Biochemist: The target is a fibronectin type III-like domain-containing protein from Erysipelotrichales.

Its sequence is: MYGFGYGLSYSQFEYSKVSLSSKKMSMDTVIEASVIVENKSEYEGVETVQMYINDVVSSVSRPVKELKGIKKITLKPYEKKKVDFIITNEMLKFYRCDMKYDSEAGKFIVYIGHDSLTNNEECFELIK

The starting minibinder is: MIYQKIEKIGDIKIVLMPPIEKDPKKRWSLYRWNFKTNKIKLITKSEDYKKAEKAFDLYVKNGKDDPEYLKLVKELKKEVN

Structure prediction before any mutation:
């Protein structure tokens, strides 16, 4: 048996493009971020769907993609499932240089995929 | 691994969100989301999953005016400060 050192899965999962309910949110509204995940194999499999968010503006010294959501789904052979996450203002907060724990208006990138290396992304904006 | 929990009650959804990885206190967040207006409000946070889950379950079962729910949420709000 030949392993790649990161798992023994025979299932192939394909993701749709990230769909957003809106490209803008405020401090008291949300964006729903969705993908359709398809099992392209003849074997039932479990996929751990991960959502990451990157704050484009606040990442001036080092870009940081942070895990903000995770869902485990089971897909029968050739099955498709829609997976939804919500994006909240709380997820966008950080300790600012003035030590307040708050978010900043600006552009963000949401990623949904198999792991942190996914390039399945969409942009959204927090407005205040 | 404990995932977010969402339950619909009339025009709202009650949402229990796991901590974000970079939160040093690892707090669970309980929200009320009016999905018709898309307005969301943080009810409270908790470092204790079991208390946060209990608050979620009480709201779902008995509603926002349940005395046990209200007492628990008041307690949790004090712990956040």
């Amino acid at each position: 048996m030949y392993g790649f050192g990161y798992g023994l899965s025979y299932s192939q999962f394909e993701y749709s493009k990230v769909s957003l309910s809106s490209k803008k949110m405020s401090m008291d509204t949300v964006i729903e971020a969705s993908v359709i995940v398809e099992n392209k194999s003849e074997y039932e499999g479990v996929e751990t769907v991960q959502m990451y968010i990157n704050d484009v503006v606040s990442s001036v010294s080092r870009p940081v993609k942070e895990l903000k959501g995770i869902k485990k789904i089971t897909l029968k052979p050739y099955e498709k499932k829609k997976v939804d996450f919500i994006i909240t203002n709380e997820m966008l907060k950080f300790y600012r240089c003035d030590m307040k724990y708050d978010s900043e208006a600006g552009k963000f990138i949401v990623y949904i995929g198999h792991d942190s290396l996914t390039n399945n992304e969409e942009c959204f904006e927090l407005i205040k | 691994m404990i995932y977010q929990k969402i339950e619909k009650i009339g025009d709202i959804k009650i949402v229990l969100m796991p901590p974000i990885e970079k939160d040093p206190k690892k707090r669970w967040s309980l929200y009320r989301w009016n999905f018709k207006t898309n307005k969301i409000k943080l009810i409270t946070k908790s470092e204790d999953y079991k208390k946060a889950e209990k608050a979620f379950d009480l709201y779902v079962k008995n509603g926002k005016d349940d005395p046990e729910y209200l007492k628990l949420v008041k307690e949790l709000k004090k712990e956040v400060n």

Structural biologist: All the structures and binding outcomes here are predictions, with no affinity measurements behind them.

Biochemist: What does Y3L+K45R do to the binder?

Structural biologist: It is predicted to be harmful. The binder's loop residue Tyr3 lies against target Ile70, Lys71 and Lys72, while its Lys45, on strand 4, forms a salt bridge with target Glu90. The variant cannot be placed reliably. Arginine keeps the charge, so losing the ring may matter more, but neither edit is isolated.

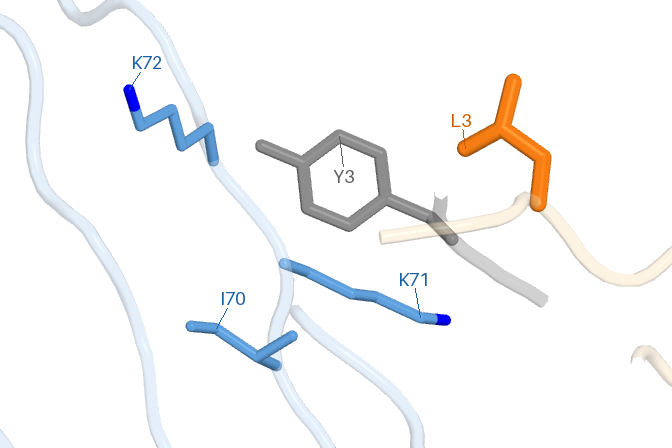
Y3L near target Ile70, Lys71 and Lys72, with the old side chain gray, the new one orange and target residues blue. Here and below, any dashes link polar atoms that lie close in one sampled model; the description keeps to bonds found in a majority of the models.

Biochemist: How about N38S?

Structural biologist: It scores below the starting sequence, which remains the working design. Asn38, on binder strand 4, hydrogen-bonds to the backbone of target Val30. Serine may be too short to do so, although there is no dependable complex to inspect.

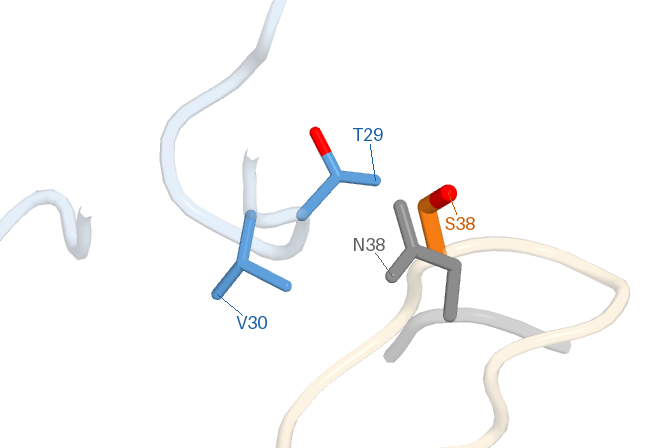
N38S with target Thr29 and Val30.

Biochemist: And N38I?

Structural biologist: The calculation strongly disfavors it, and the binder's position becomes uncertain. Isoleucine's side chain cannot hydrogen-bond to target Val30, and its branched shape may fit poorly there.

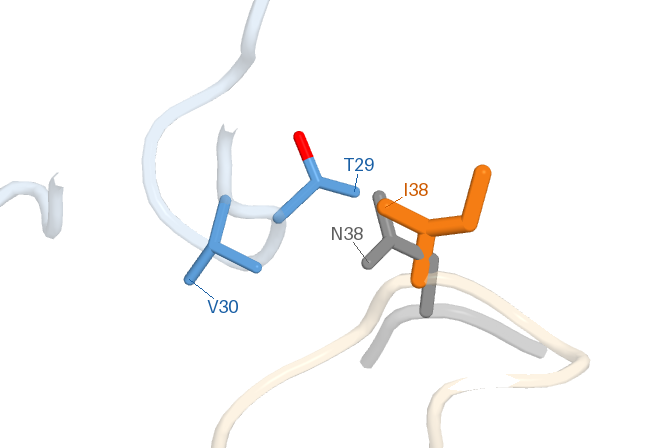
N38I beside target Thr29 and Val30.

Biochemist: What happens with K22Y+N38L?

Structural biologist: The pair is predicted to be deleterious. Binder Lys22, in a loop, originally touches target Glu66, and the variant's contacts are unresolved. Tyrosine removes a positive charge near that acid, while leucine lacks asparagine's hydrogen-bonding amide. Either loss could contribute.

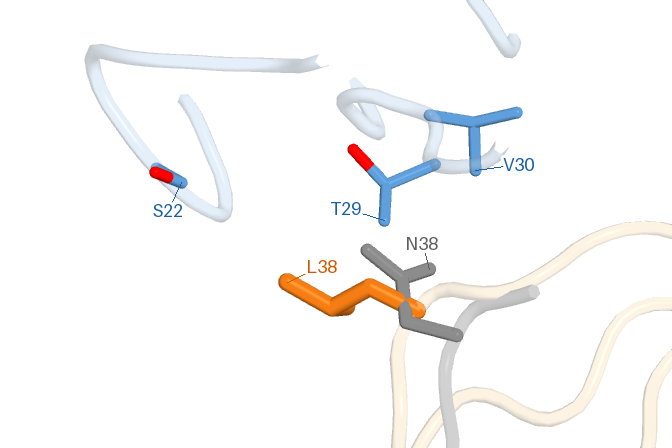
N38L with target Ser22, Thr29 and Val30.

Biochemist: How does W33N fare?

Structural biologist: It scores below the working design. Trp33, on binder strand 3, covers target Val30, Glu32 and Ile86. With asparagine, no convincing arrangement emerges, presumably because a small polar group cannot replace a broad ring over that largely nonpolar patch.

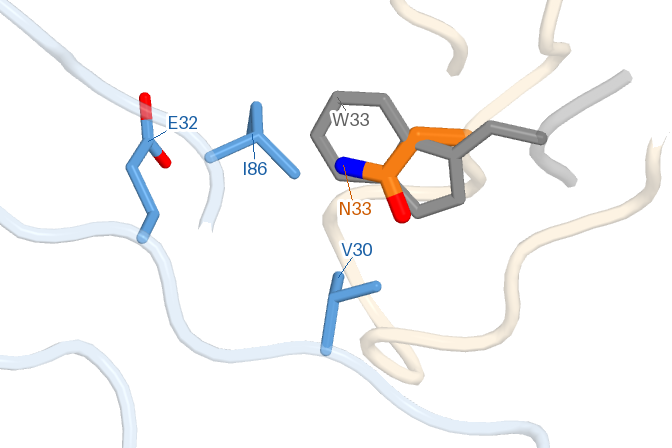
W33N with target Val30, Glu32 and Ile86.

Biochemist: What about I40W?

Structural biologist: It is predicted to be very harmful. Ile40, on binder strand 4, rests against target Asp28, Thr29 and Val30, and shares a backbone hydrogen bond with Asp28. The variant has no trustworthy placement, but tryptophan's bulk could hold the backbones apart.

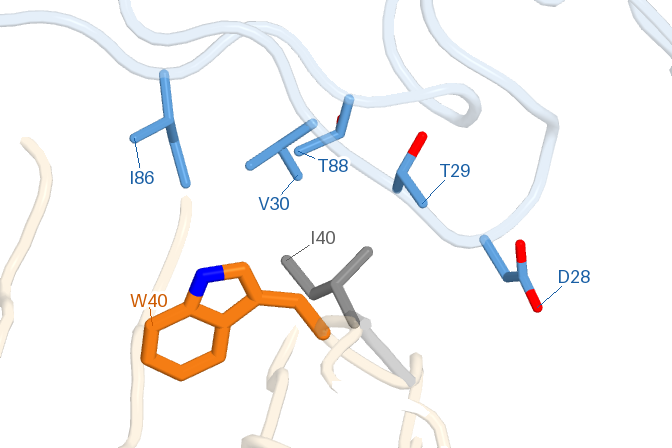
I40W laid onto the earlier design's pose, with target Asp28, Thr29, Val30, Ile86 and Thr88.

Biochemist: And Q4Y+N38G?

Structural biologist: That variant scores far below the working design. Gln4, in a binder loop, contacts target Lys71 beforehand, and the interface afterward is uncertain. Glycine removes the side chain that bonds to target Val30 and may loosen strand 4, though the larger tyrosine could also be responsible.

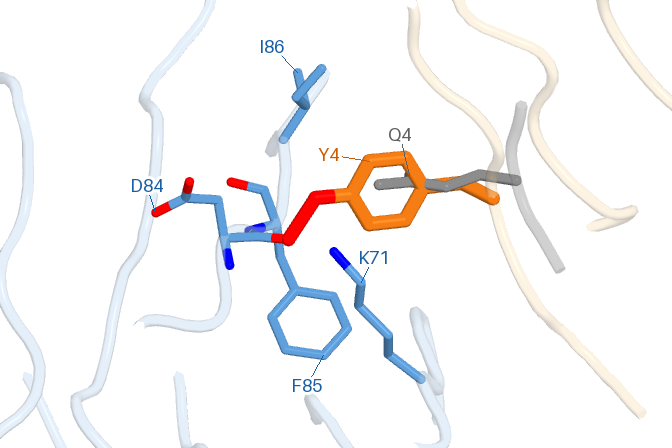
Q4Y with target Lys71, Asp84, Phe85 and Ile86.

Biochemist: What comes of K22F+K45L?

Structural biologist: It is predicted to be neutral, so neither edit is kept. Binder Phe22 retains the contact with target Glu66 and adds Pro63, while binder Leu45 loses the salt bridge and only grazes target Glu90. Elsewhere, binder Ile20 reaches target Lys68 and binder Met17 leaves target Ile86. Gains and losses may cancel.

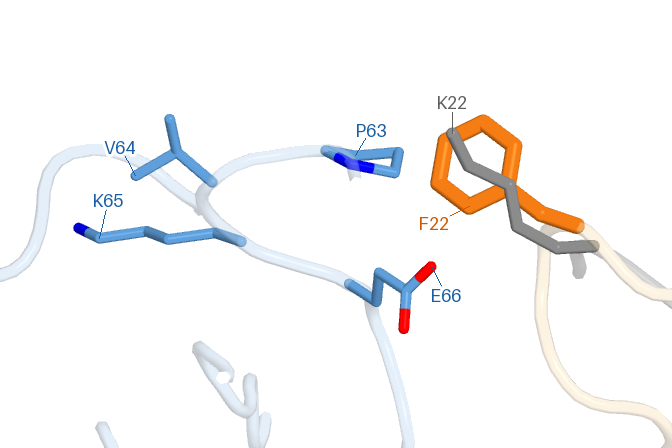
K22F with target Pro63, Val64, Lys65 and Glu66.

Biochemist: How does I40K compare?

Structural biologist: It is disfavored by the calculation. Isoleucine's fit against target Asp28, Thr29 and Val30 gives way to an ill-defined complex. Lysine could in principle pair with Asp28, but this site seems to prefer a compact, nonpolar side chain.

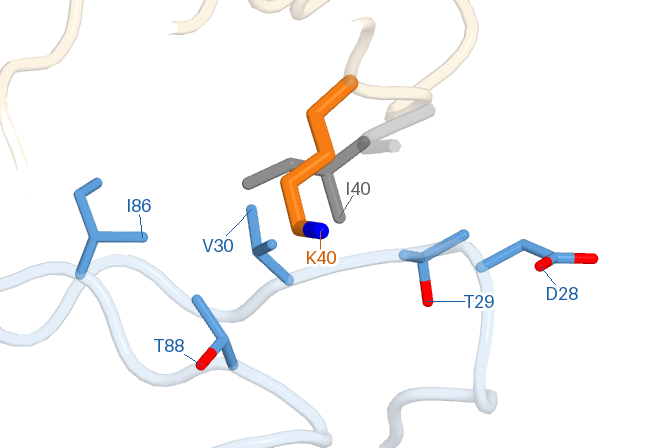
I40K with target Asp28, Thr29, Val30, Ile86 and Thr88.

Biochemist: What about V15I+R32E?

Structural biologist: It is predicted to be beneficial and becomes the working design. On binder strand 2, Ile15 meets target Ile86 as valine does, with more nonpolar surface. Position 32, on strand 3, makes no consistent target contact with either charge. Binder Ile6 gains target Asp84 and Ile86, and binder Ile20 gains target Glu90. Meanwhile, binder Asn38 loses its hydrogen bond and binder Lys39 stops resting against target Asp28. Better packing around Ile86 is a plausible explanation, but neither edit can take the credit alone.

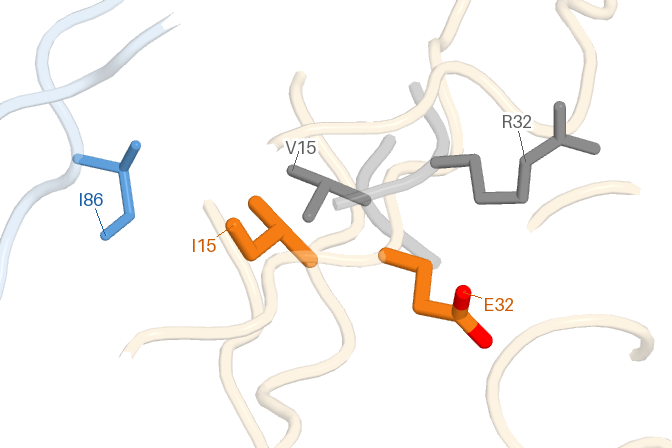
V15I+R32E with target Ile86.

Biochemist: What does M1E do?

Structural biologist: It is predicted to be harmless but no improvement, so methionine stays. In the working design, the loop residue Met1 touches target Lys72, whereas glutamate finds no lasting partner. That contact apparently contributes little.

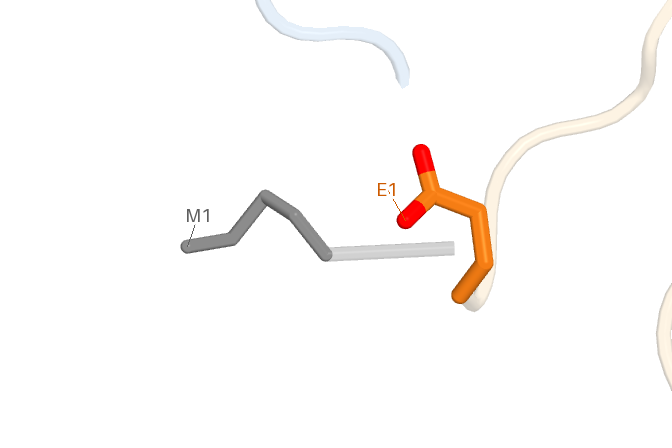
M1E with the old binder laid onto the new pose and no target residue close enough to draw.

Biochemist: And Y3F+I20E?

Structural biologist: It scores about level with the working design and is not adopted. Binder Phe3 keeps target Ile70 but loses Lys71 and Lys72. At loop position 20, glutamate still lies against target Glu90, adds Met91 and forms a salt bridge with Lys68. Binder Ile6 also loses target Asp84. The new bridge may offset the lost packing.

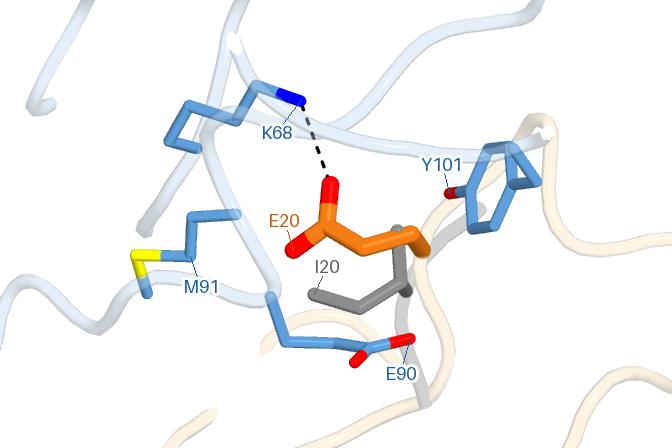
I20E with target Lys68, Glu90, Met91 and Tyr101.

Biochemist: How does I40V fare?

Structural biologist: This edit is predicted to be helpful and is carried forward. In the working design, Ile40 by now touches only target Val30. Valine recovers target Asp28 and Thr29, along with the backbone hydrogen bond to Asp28, and binder Tyr31 regains target Thr88. Valine keeps the branching that suits a strand, and being one carbon smaller probably lets the backbones approach.

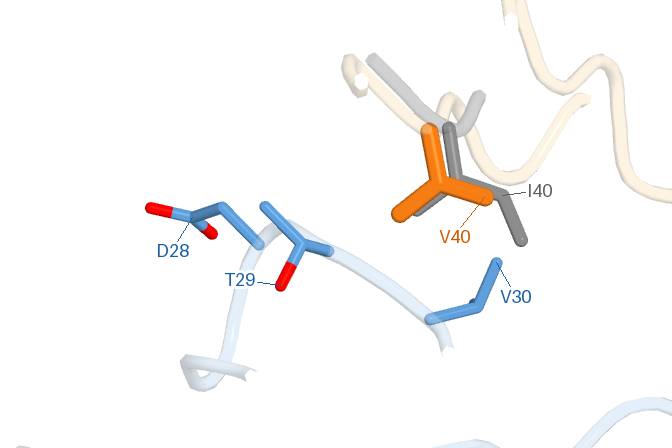
I40V with target Asp28, Thr29 and Val30.

Biochemist: What happens with K13I+I20V?

Structural biologist: It is predicted to be strongly deleterious. Lys13, on binder strand 2, forms a salt bridge with target Glu32, and binder Ile20 contacts target Glu90 and Tyr101. The variant yields no reliable complex. Isoleucine cannot make that bridge and valine has less reach, so either edit might be costly.

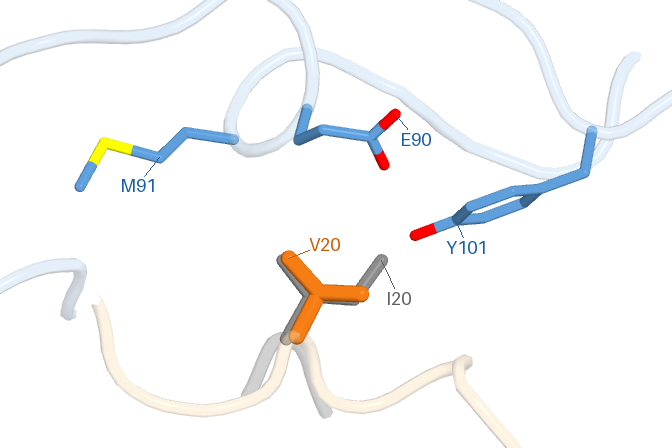
I20V with target Glu90, Met91 and Tyr101.

Biochemist: And M17F+I20K?

Structural biologist: The calculation heavily disfavors it. Met17, on binder strand 2, nestles against target Ile86 and Met91, and a rigid ring may not fit where that flexible chain does. Lysine brings a charge where binder Ile20 meets target Glu90 and Tyr101. With the new placement in doubt, the cause stays open.

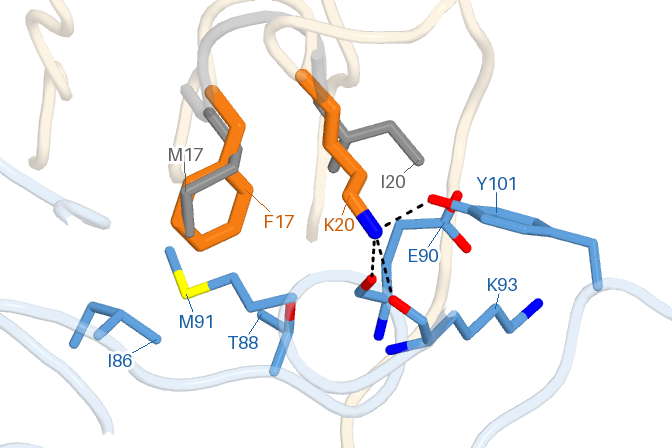
M17F+I20K with target Ile86, Thr88, Glu90, Met91, Lys93 and Tyr101.

Biochemist: What about Y3F+I6A?

Structural biologist: It scores far below the working design. Ile6, on binder strand 1, spans target Asp84, Phe85 and Ile86, and alanine holds none of them. Binder Phe3 keeps target Ile70 and Lys71 but loses Lys72, while binder Met17 slips off target Ile86. Since Y3F also appears in a neutral variant, shortening Ile6 is the likelier cause, though unproven.

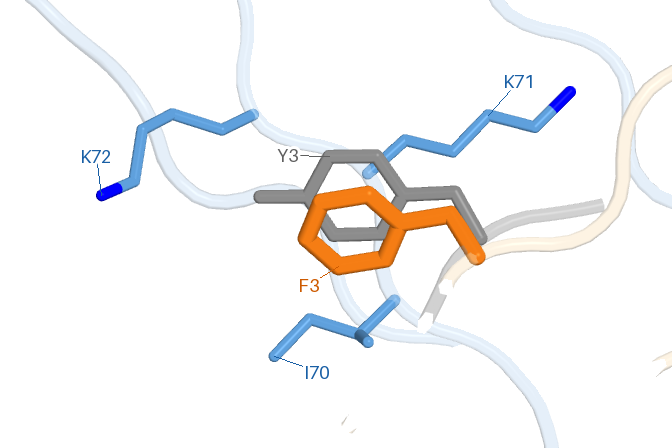
Y3F with target Ile70, Lys71 and Lys72.

Biochemist: How does Y3F+I6V compare?

Structural biologist: It too is predicted to be very harmful. Binder Val6 only brushes target Ile86, and binder Phe3 scarcely reaches target Ile70. Position 6 may need isoleucine's full length, although the accompanying edit again clouds that inference.

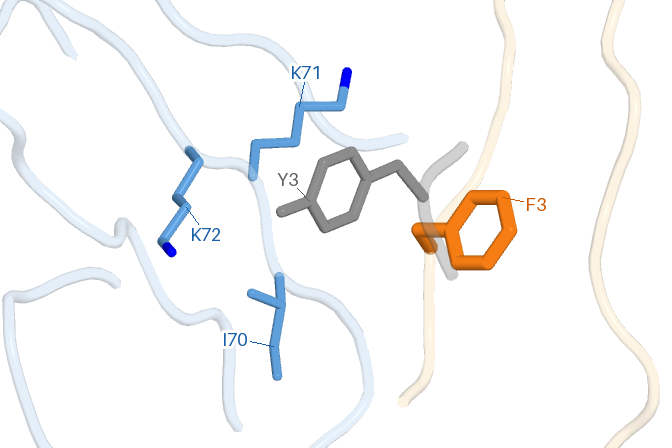
Y3F beside target Ile70, Lys71 and Lys72.

Biochemist: What does I2G+I20V do?

Structural biologist: It scores above the working design and replaces it. In the binder's opening loop, Ile2 has no persistent target contact, and Gly2 just skims target Ile70. Neighboring Met1, however, gains target Leu67, Lys68 and Gly69, perhaps because glycine lets the loop bend. Binder Val20 keeps target Glu90 and loses Tyr101. Neither edit is isolated, but the tolerance of valine here suggests that K13I is the costly part of K13I+I20V.

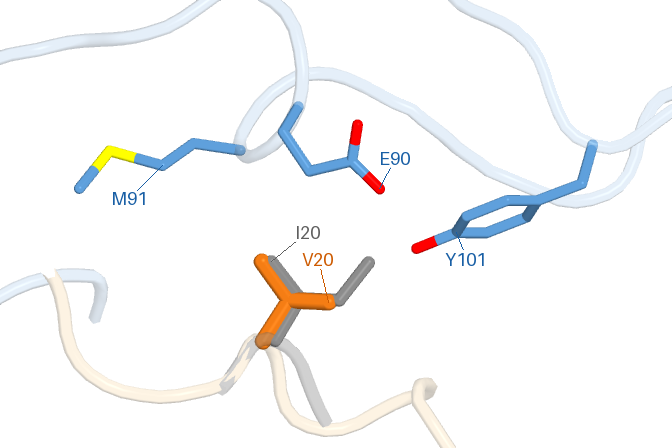
I20V beside target Glu90, Met91 and Tyr101.

Biochemist: Which design is best overall?

Structural biologist: The one carrying I2G+V15I+I20V+R32E+I40V. It scores far above the start, and its interface is modelled with confidence.

Its sequence is: MGYQKIEKIGDIKIILMPPVEKDPKKRWSLYEWNFKTNKVKLITKSEDYKKAEKAFDLYVKNGKDDPEYLKLVKELKKEVN

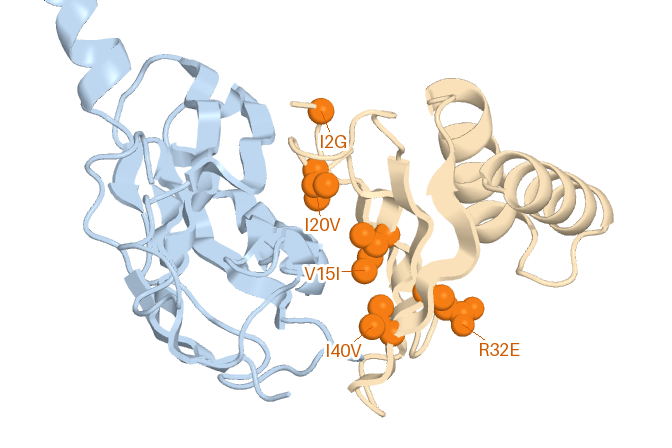
The whole final complex, with the target pale blue, the binder pale orange and side chains that differ from the start as orange spheres.

Biochemist: So what does this target want from a binder?

Structural biologist: The predictions favor nonpolar cover for target Ile86, supplied by binder Ile6, Ile15, Met17 and Trp33, with binder Gln4 hydrogen-bonding to its backbone. They favor a small, branched residue at binder position 40, where valine allows backbone pairing with target Asp28. Around that core, binder Met1 and Tyr3 lie along the target strand from Leu67 to Lys72, possibly aided by the flexible glycine between them. Binder Lys13 and Lys45 pair with target Glu32 and Glu90 respectively, and the first bridge appears more important.

They disfavor tryptophan or lysine at binder position 40, asparagine at 33, and serine or isoleucine at 38, even though Asn38 ends up touching target Thr29 without its original hydrogen bond. Paired edits also argue, less directly, against shortening the binder's Ile6, removing its Lys13 charge, or combining phenylalanine at 17 with lysine at 20.